The target is a (2Fe-2S) ferredoxin domain-containing protein from a Spirochaetales bacterium.

Target sequence: MNGRKIVIEVCMGSSCFSRGNKRNLELLQEYLRQENLEHLVDLRGRLCSGSCKKGPNITIDGHLYSGVTPSLLKTLLETLRNGKGTEHG

Starting binder: SNMSPRDRATAAVMLQAVVATAAEHIGEPPEYSVKELKEKSGKEMISIFRKSAAKLGDEYRKDVDIHWKEFRKLVGND

Computed backbone of the complex, before any changes:
Amino acid sequence: MNGRKIVIEVCMGSSCFSRGNKRNLELLQEYLRQENLEHLVDLRGRLCSGSCKKGPNITIDGHLYSGVTPSLLKTLLETLRNGKGTEHG
Amino acid sequence: SNMSPRDRATAAVMLQAVVATAAEHIGEPPEYSVKELKEKSGKEMISIFRKSAAKLGDEYRKDVDIHWKEFRKLVGND
Repeated sequence: MNGRKIVIEVCMGSSCFSRGNKRNLELLQEYLRQENLEHLVDLRGRLCSGSCKKGPNITIDGHLYSGVTPSLLKTLLETLRNGKGTEHG
Repeated sequence: SNMSPRDRATAAVMLQAVVATAAEHIGEPPEYSVKELKEKSGKEMISIFRKSAAKLGDEYRKDVDIHWKEFRKLVGND
């Protein structure tokens, strides 16, 4: 039973969505499907009341990442695939 | 409501954002997961969007309006 999923929350507020998180969301979903990681991730969206921080935001397992580019997203996802980084190694 | 699988997956997360934000606003767990929303018809998704958005206050109105327009591009105008 996979009761412990990694929560990824994509900011869907208008600023984040239009500045890159629509693309980031598509890339995220493609990566999880292609790498057979969907069972490990609880993917969520969230609106903000127009007071989102500048740049697109994504939270992974409680850690906020701002200004997420496709390159940064790929790096973060590869870290998840290999575990949480330092301890999995 | 002829969504491609890619568009359906994106629409489901967009809708879940509204569902989850509305639920948080009233102190409840979200009624639907992304997986559950992927299985809904476009008409059902639109109904869920309207119901969830109605729970949100005026401070979300701008984001809801923009989100609705982008969501409808994916779901179509059934």

All structures and effects on binding here are computed predictions, and experiments might disagree.

The first mutant is Val13Tyr/Glu24Lys/Ile66Lys, and predicted affinity falls. In the binder's first helix, Tyr13 keeps valine's contacts with target Leu25 and Leu43 and reaches on to Gln29 and Arg44, but nearby binder Ala9 loses its backbone hydrogen bond to Gln29. Lys24 puts a positive charge where glutamate paired with target Arg46. In the fourth helix, Lys66 rests against target Ser14, while binder Glu70 loses its salt bridge to target Lys22. The lost polar contacts may outweigh the added packing, and the starting design remains the reference.

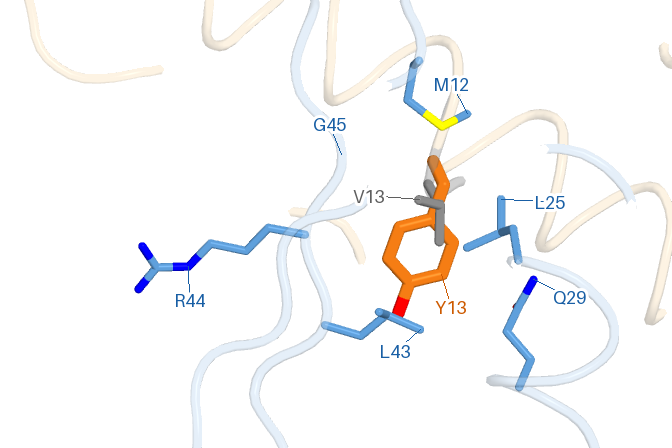
Val13Tyr near target Leu25, Gln29, Leu43 and Arg44, with the old side chain gray, the new one orange and the target blue. Each close-up shows one of several predicted models, with close polar atoms joined by dashes; the text counts only contacts that most of the models share.

With Gln16Arg/Ala17Ser/Glu24Phe, predicted affinity falls sharply, and the model cannot place the binder reliably. All three sit in the first helix. Gln16 had hydrogen-bonded to the backbone of target Gly45, Ala17 had nestled against Met12, Gly45, Arg46 and Leu47, and Glu24 had paired with Arg46. Bringing in a positive charge and removing a negative one near that arginine could be costly, as could a hydroxyl in alanine's snug site.

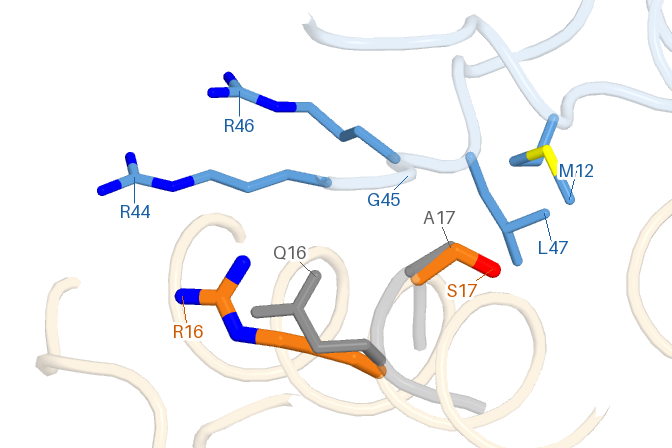
Ala17Ser and Gln16Arg beside target Met12, Gly45, Arg46 and Leu47.

Glu24Asp/Glu59Arg/Tyr60His leaves predicted affinity about level. The shorter Asp24 only grazes target Arg46, so a full salt bridge seems dispensable here. In the fourth helix, Arg59 gives up a faint contact with target Ser49, while His60 keeps tyrosine's packing on Leu47 and Ser49 and hydrogen-bonds to the backbone of Cys48. Gains and losses may cancel, and the reference stays.

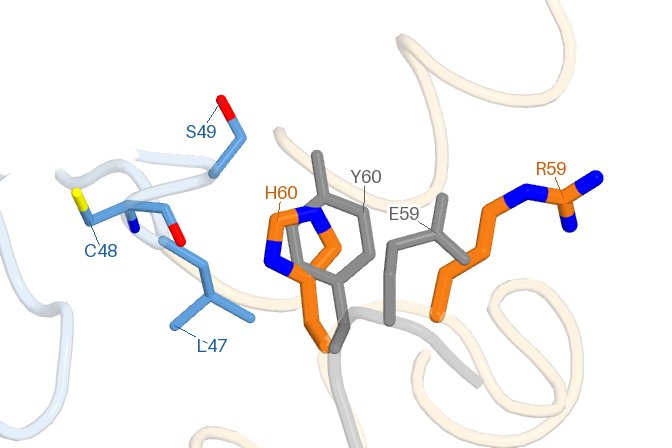
Tyr60His and Glu59Arg by target Leu47, Cys48 and Ser49.

Predicted affinity falls steeply for Ala17Val/Glu59Lys, which has no dependable docked structure. Binder Glu59 was only marginally involved, and arginine there was just tolerated, so suspicion rests on position 17. Valine branches right beside the helix backbone and may not fit where alanine's methyl group meets target Met12 and Gly45.

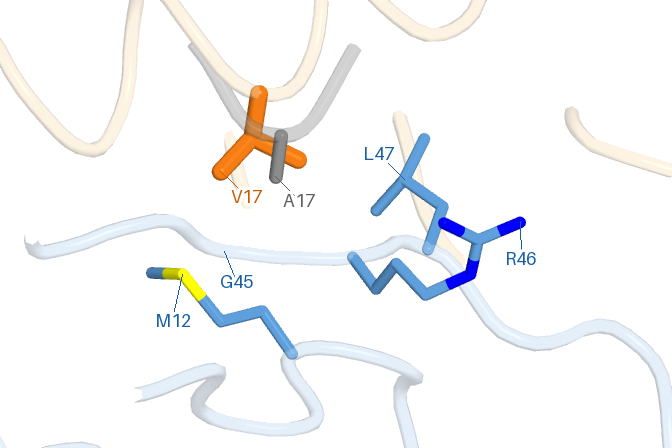
Ala17Val facing target Met12, Gly45, Arg46 and Leu47.

Next is Ile66Met/His67Asn, in the fourth helix, and predicted affinity rises. Ile66 hardly reached target Ser14, whereas the longer, flexible methionine lies against both Ser14 and Phe17. Asn67 retains only a trace of histidine's packing on target Met12 and Leu47. Either better coverage of Phe17 or a smaller residue at 67 could be helping. This mutant becomes the reference.

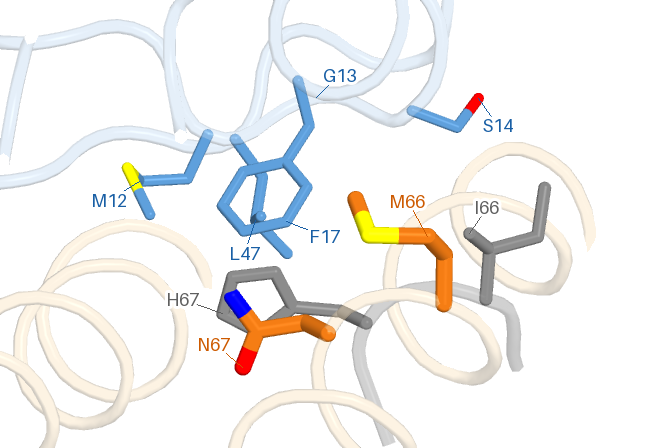
His67Asn and Ile66Met near target Met12, Ser14, Phe17 and Leu47.

Ala9Phe/Met14Asp/Val34Tyr makes predicted affinity fall a long way, leaving the binding position uncertain. In the first helix, Ala9 sat close enough to target Gln29 for a backbone hydrogen bond, and Met14 packed on target Met12 and Phe17. Val34, in the second helix, skimmed target Leu43 and Arg44. The new rings may crowd the interface, and aspartate is a poor chemical match for methionine's greasy partners.

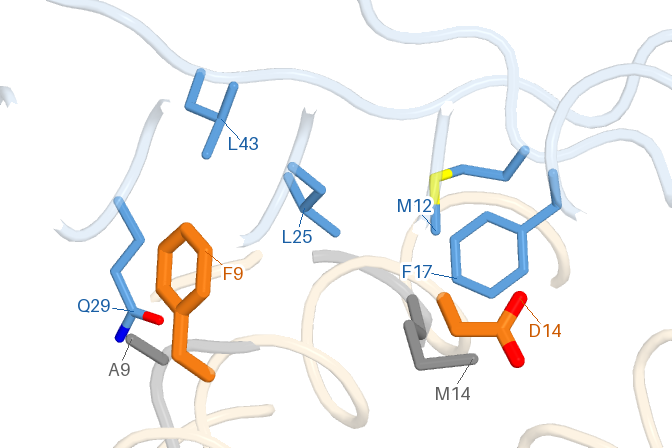
Ala9Phe and Met14Asp with target Met12, Phe17, Leu25 and Gln29.

For Val13Met/Asp63Leu, predicted affinity falls heavily. Met13 extends valine's packing to target Val10, Met12 and Arg44, and binder Thr10 gains contact with target Phe17 and Leu25. But Asp63, in the fourth helix, had hydrogen-bonded to the side chain of target Ser14 and the backbone of Ser14, Ser49 and Gly50. Leucine can make none of those bonds and touches only Leu47. Binder Ala9 also loses its bond to Gln29, and Tyr60 leaves Leu47. Extra hydrophobic contact apparently cannot replace this polar network.

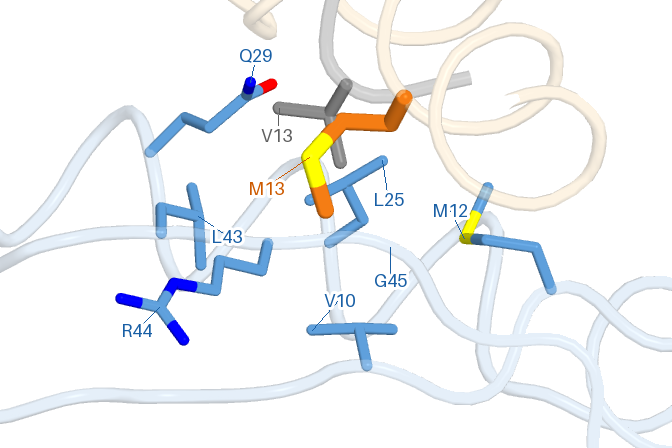
Val13Met among target Val10, Met12, Leu25, Leu43 and Arg44.

Lys62Arg/Met66Leu has little effect on predicted affinity and is not kept. In the fourth helix, Arg62 loses lysine's contact with target Ser14, and Leu66 holds on to Ser14 but not Phe17. Binder Asp63 also drops its bond to target Gly50. The result suggests that methionine's reach to Phe17 is not essential.

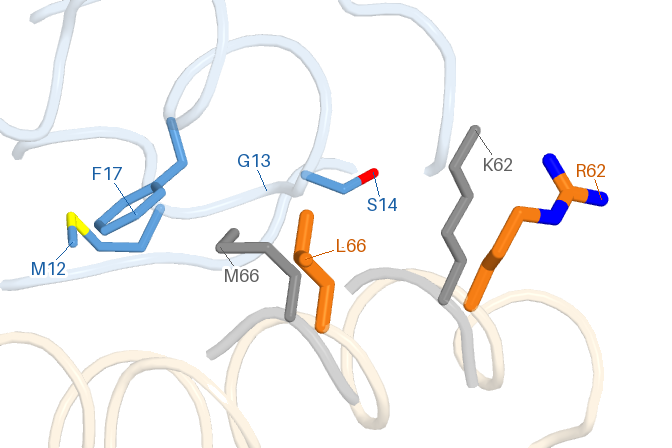
Met66Leu and Lys62Arg near target Ser14 and Phe17.

With Ala17Arg/Lys62Arg/Met66Asn, predicted affinity falls drastically and no credible complex emerges. Arg62 was just tolerated, which points toward the other mutations. Arginine is probably much too large for alanine's site against target Met12 and Gly45, and it brings a positive charge toward Arg46. Asn66 also replaces the nonpolar side chain that covered target Phe17.

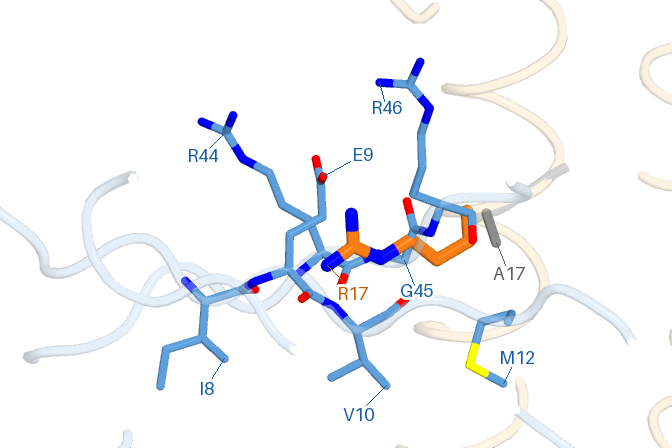
Ala17Arg, laid onto the reference's pose, with target Val10, Met12, Arg44, Gly45 and Arg46.

Predicted affinity holds roughly steady for Thr21Ile/Tyr60Gln. Ile21, in the first helix, still packs on target Leu47 but lacks the hydroxyl that bonded to its backbone. Gln60 abandons tyrosine's contacts with Leu47 and Ser49, and binder Asp63 loses its bond to target Gly50. New packing of binder Thr10 on target Leu25, and of Val13 on Met12, may compensate. The reference is unchanged.

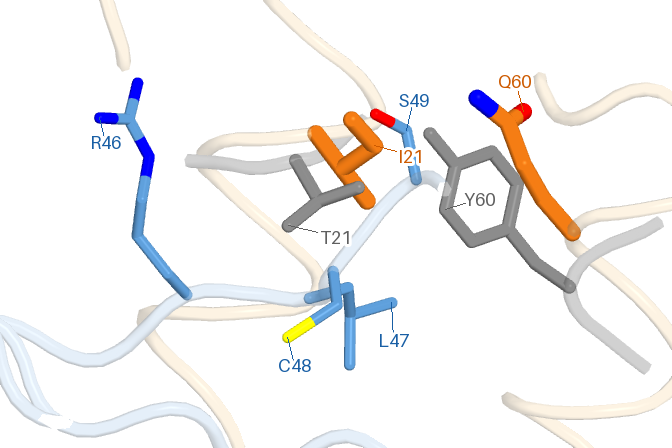
Thr21Ile and Tyr60Gln around target Arg46, Leu47, Cys48 and Ser49.

Gln16Asn/Pro30Val/Lys51Arg follows, and predicted affinity rises. Asn16 makes the same hydrogen bond to the backbone of target Gly45 as glutamine did, and its shorter side chain may have less freedom to lose on binding. Position 30, in a binder loop, and position 51, in the third helix, have no lasting contact with the target before or after. The contacts alone do not explain the gain. All three mutations pass into the new reference.

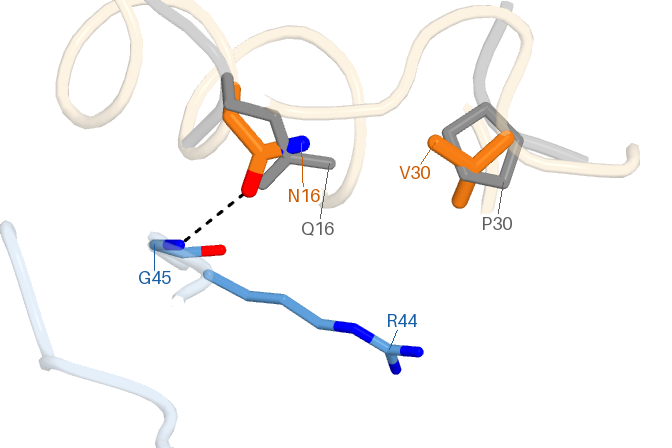
Gln16Asn and Pro30Val with target Arg44 and Gly45.

In Met14Val/Lys62Arg/Glu70Asp, predicted affinity falls. Val14 still meets target Met12 but no longer reaches Phe17. Asp70, in the fourth helix, stays on Phe17 but loses glutamate's salt bridge to target Lys22. Position 62 brushes target Ser14 either way, so the shortened side chains are the likelier cause.

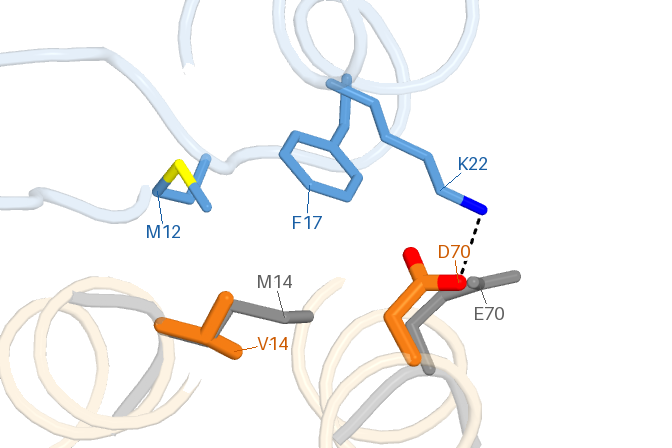
Met14Val and Glu70Asp beside target Met12, Phe17 and Lys22.

Predicted affinity also falls with Val34Ile/Met45Leu/Asp63Glu. Ile34 remains at the fringe of target Leu43 and Arg44, and position 45, in the third helix, stays clear of the target. Glu63 preserves the hydrogen bonds to target Ser14 but loses aspartate's packing on Leu47. The longer acid may nudge the binder, since its Thr10 loses a hydrogen bond to target Gln29 and its Glu70 parts from Lys22.

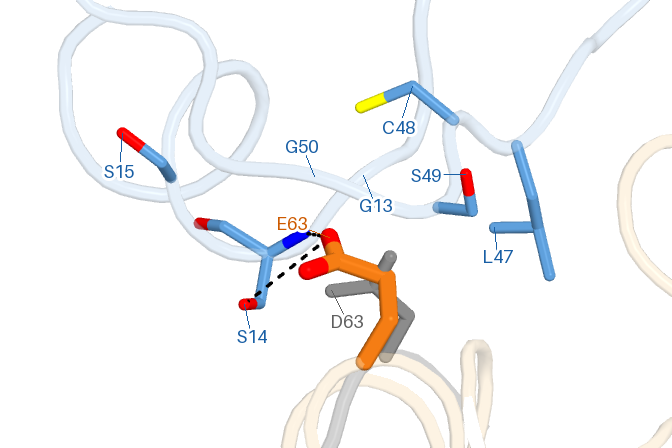
Asp63Glu among target Gly13, Ser14, Leu47, Ser49 and Gly50.

Val13Lys/Asp63Glu/Asn67Thr sends predicted affinity falling far, with no trustworthy placement on the target. Lysine brings a charge to the hydrophobic patch of target Leu25 and Leu43. Threonine replaces an asparagine that, in the current reference, hydrogen-bonds to the backbone of target Met12. Glu63 was compatible with docking in the previous mutant, so these other mutations probably add to the damage.

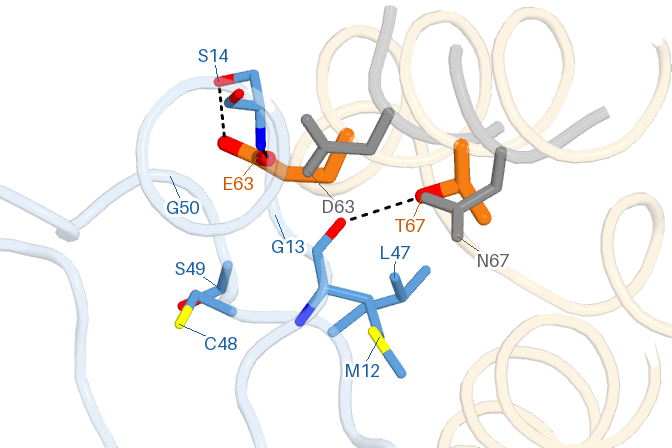
Asp63Glu and Asn67Thr near target Met12, Gly13, Ser14 and Leu47.

For Ala17Pro/Tyr60Lys/Met66Lys, predicted affinity falls. The compact Pro17 keeps alanine's contacts, but proline can bend a helix. That might explain why binder Ala9, Thr21 and Glu24 lose their polar links to target Gln29, Leu47 and Arg46. Lys60 trades tyrosine's packing for a faint touch on target Cys48, and Lys66 keeps Ser14 but leaves Phe17. Fresh packing from binder Thr10, Val13 and Val64 does not make up the difference.

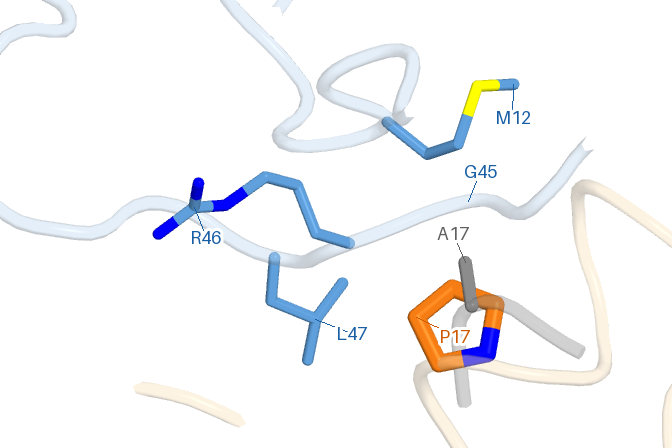
Ala17Pro against target Met12, Gly45, Arg46 and Leu47.

With Arg6Lys/Ile26Val/Phe71Leu, predicted affinity rises. Near the start of the first helix, Lys6 settles against target Glu26, which arginine only grazed. The charges are complementary, though the modelled contact is packing rather than a salt bridge. Binder positions 26 and 71, in the first and fourth helices, make no stable target contact, so any effect from them is probably indirect. This mutant takes over as the reference.

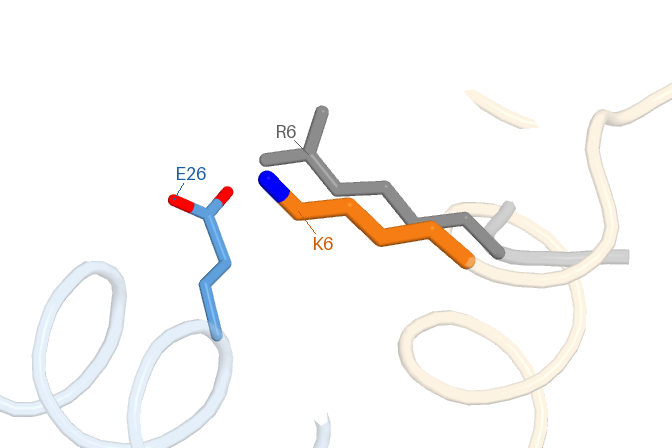
Arg6Lys next to target Glu26.

Tyr60Phe/Lys62Gln/Asn67His makes predicted affinity fall. Phe60 packs on target Leu47 and Ser49 as tyrosine did, and Gln62 is as peripheral to Ser14 as lysine was. His67 keeps the hydrogen bond to the backbone of target Met12 and adds packing on Met12 and Leu47, but binder Met14 loses its own contact with Met12. The ring may be competing for space, which would fit the earlier gain when histidine was replaced, although neither mutant isolates it.

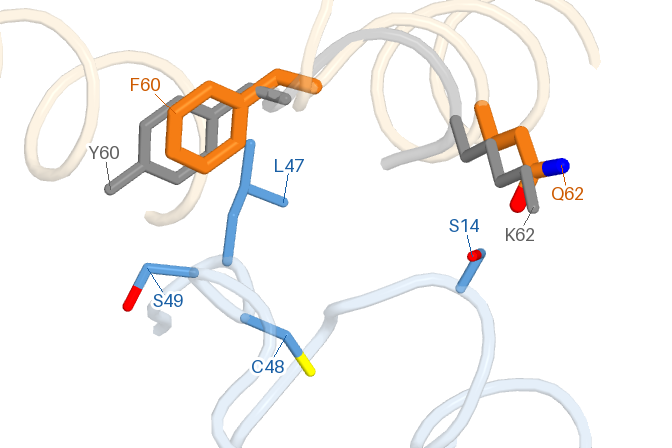
Tyr60Phe and Lys62Gln near target Ser14, Leu47, Cys48 and Ser49.

The best design is therefore the reference carrying Arg6Lys/Gln16Asn/Ile26Val/Pro30Val/Lys51Arg/Ile66Met/His67Asn/Phe71Leu. Its predicted affinity is far above that of the starting binder, and its interface is modelled with confidence.

Final binder: SNMSPKDRATAAVMLNAVVATAAEHVGEPVEYSVKELKEKSGKEMISIFRRSAAKLGDEYRKDVDMNWKELRKLVGND

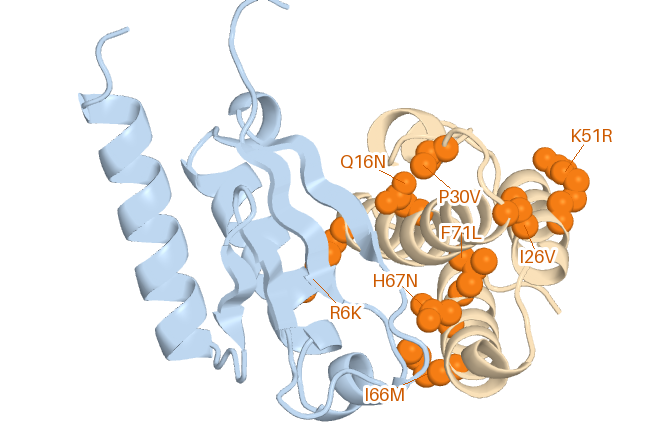
The final complex, with the target pale blue, the binder pale orange and side chains that differ from the start shown as orange spheres.

Against this target, the predictions favor a close fit from the binder's first and fourth helices, though every mutant combined mutations and the role of each position is an inference. The first helix does best with tiny, nonpolar Ala17 against target Met12 and Gly45, modest Val13 on Leu25 and Leu43, and long, hydrophobic Met14 across Met12 and Phe17. Around them, Asn16 bonds to the backbone of Gly45, small Ala9 sits by Gln29, and Lys6 meets Glu26.

On the fourth helix, the predictions favor short, acidic Asp63 for hydrogen bonds to target Ser14 and the loop around Ser49, Asn67 for the backbone of Met12, methionine or leucine at 66, and a full-length Glu70 to reach Lys22. Binder Thr21, Glu24 and Tyr60 contact the target from Arg46 to Ser49 but tolerate some substitution.

The choices to avoid are bulk or polarity at binder position 17, charges at 13 or 14, and a longer or nonpolar residue at 63. Added packing also looks like a poor trade when it costs the Asp63 hydrogen bonds.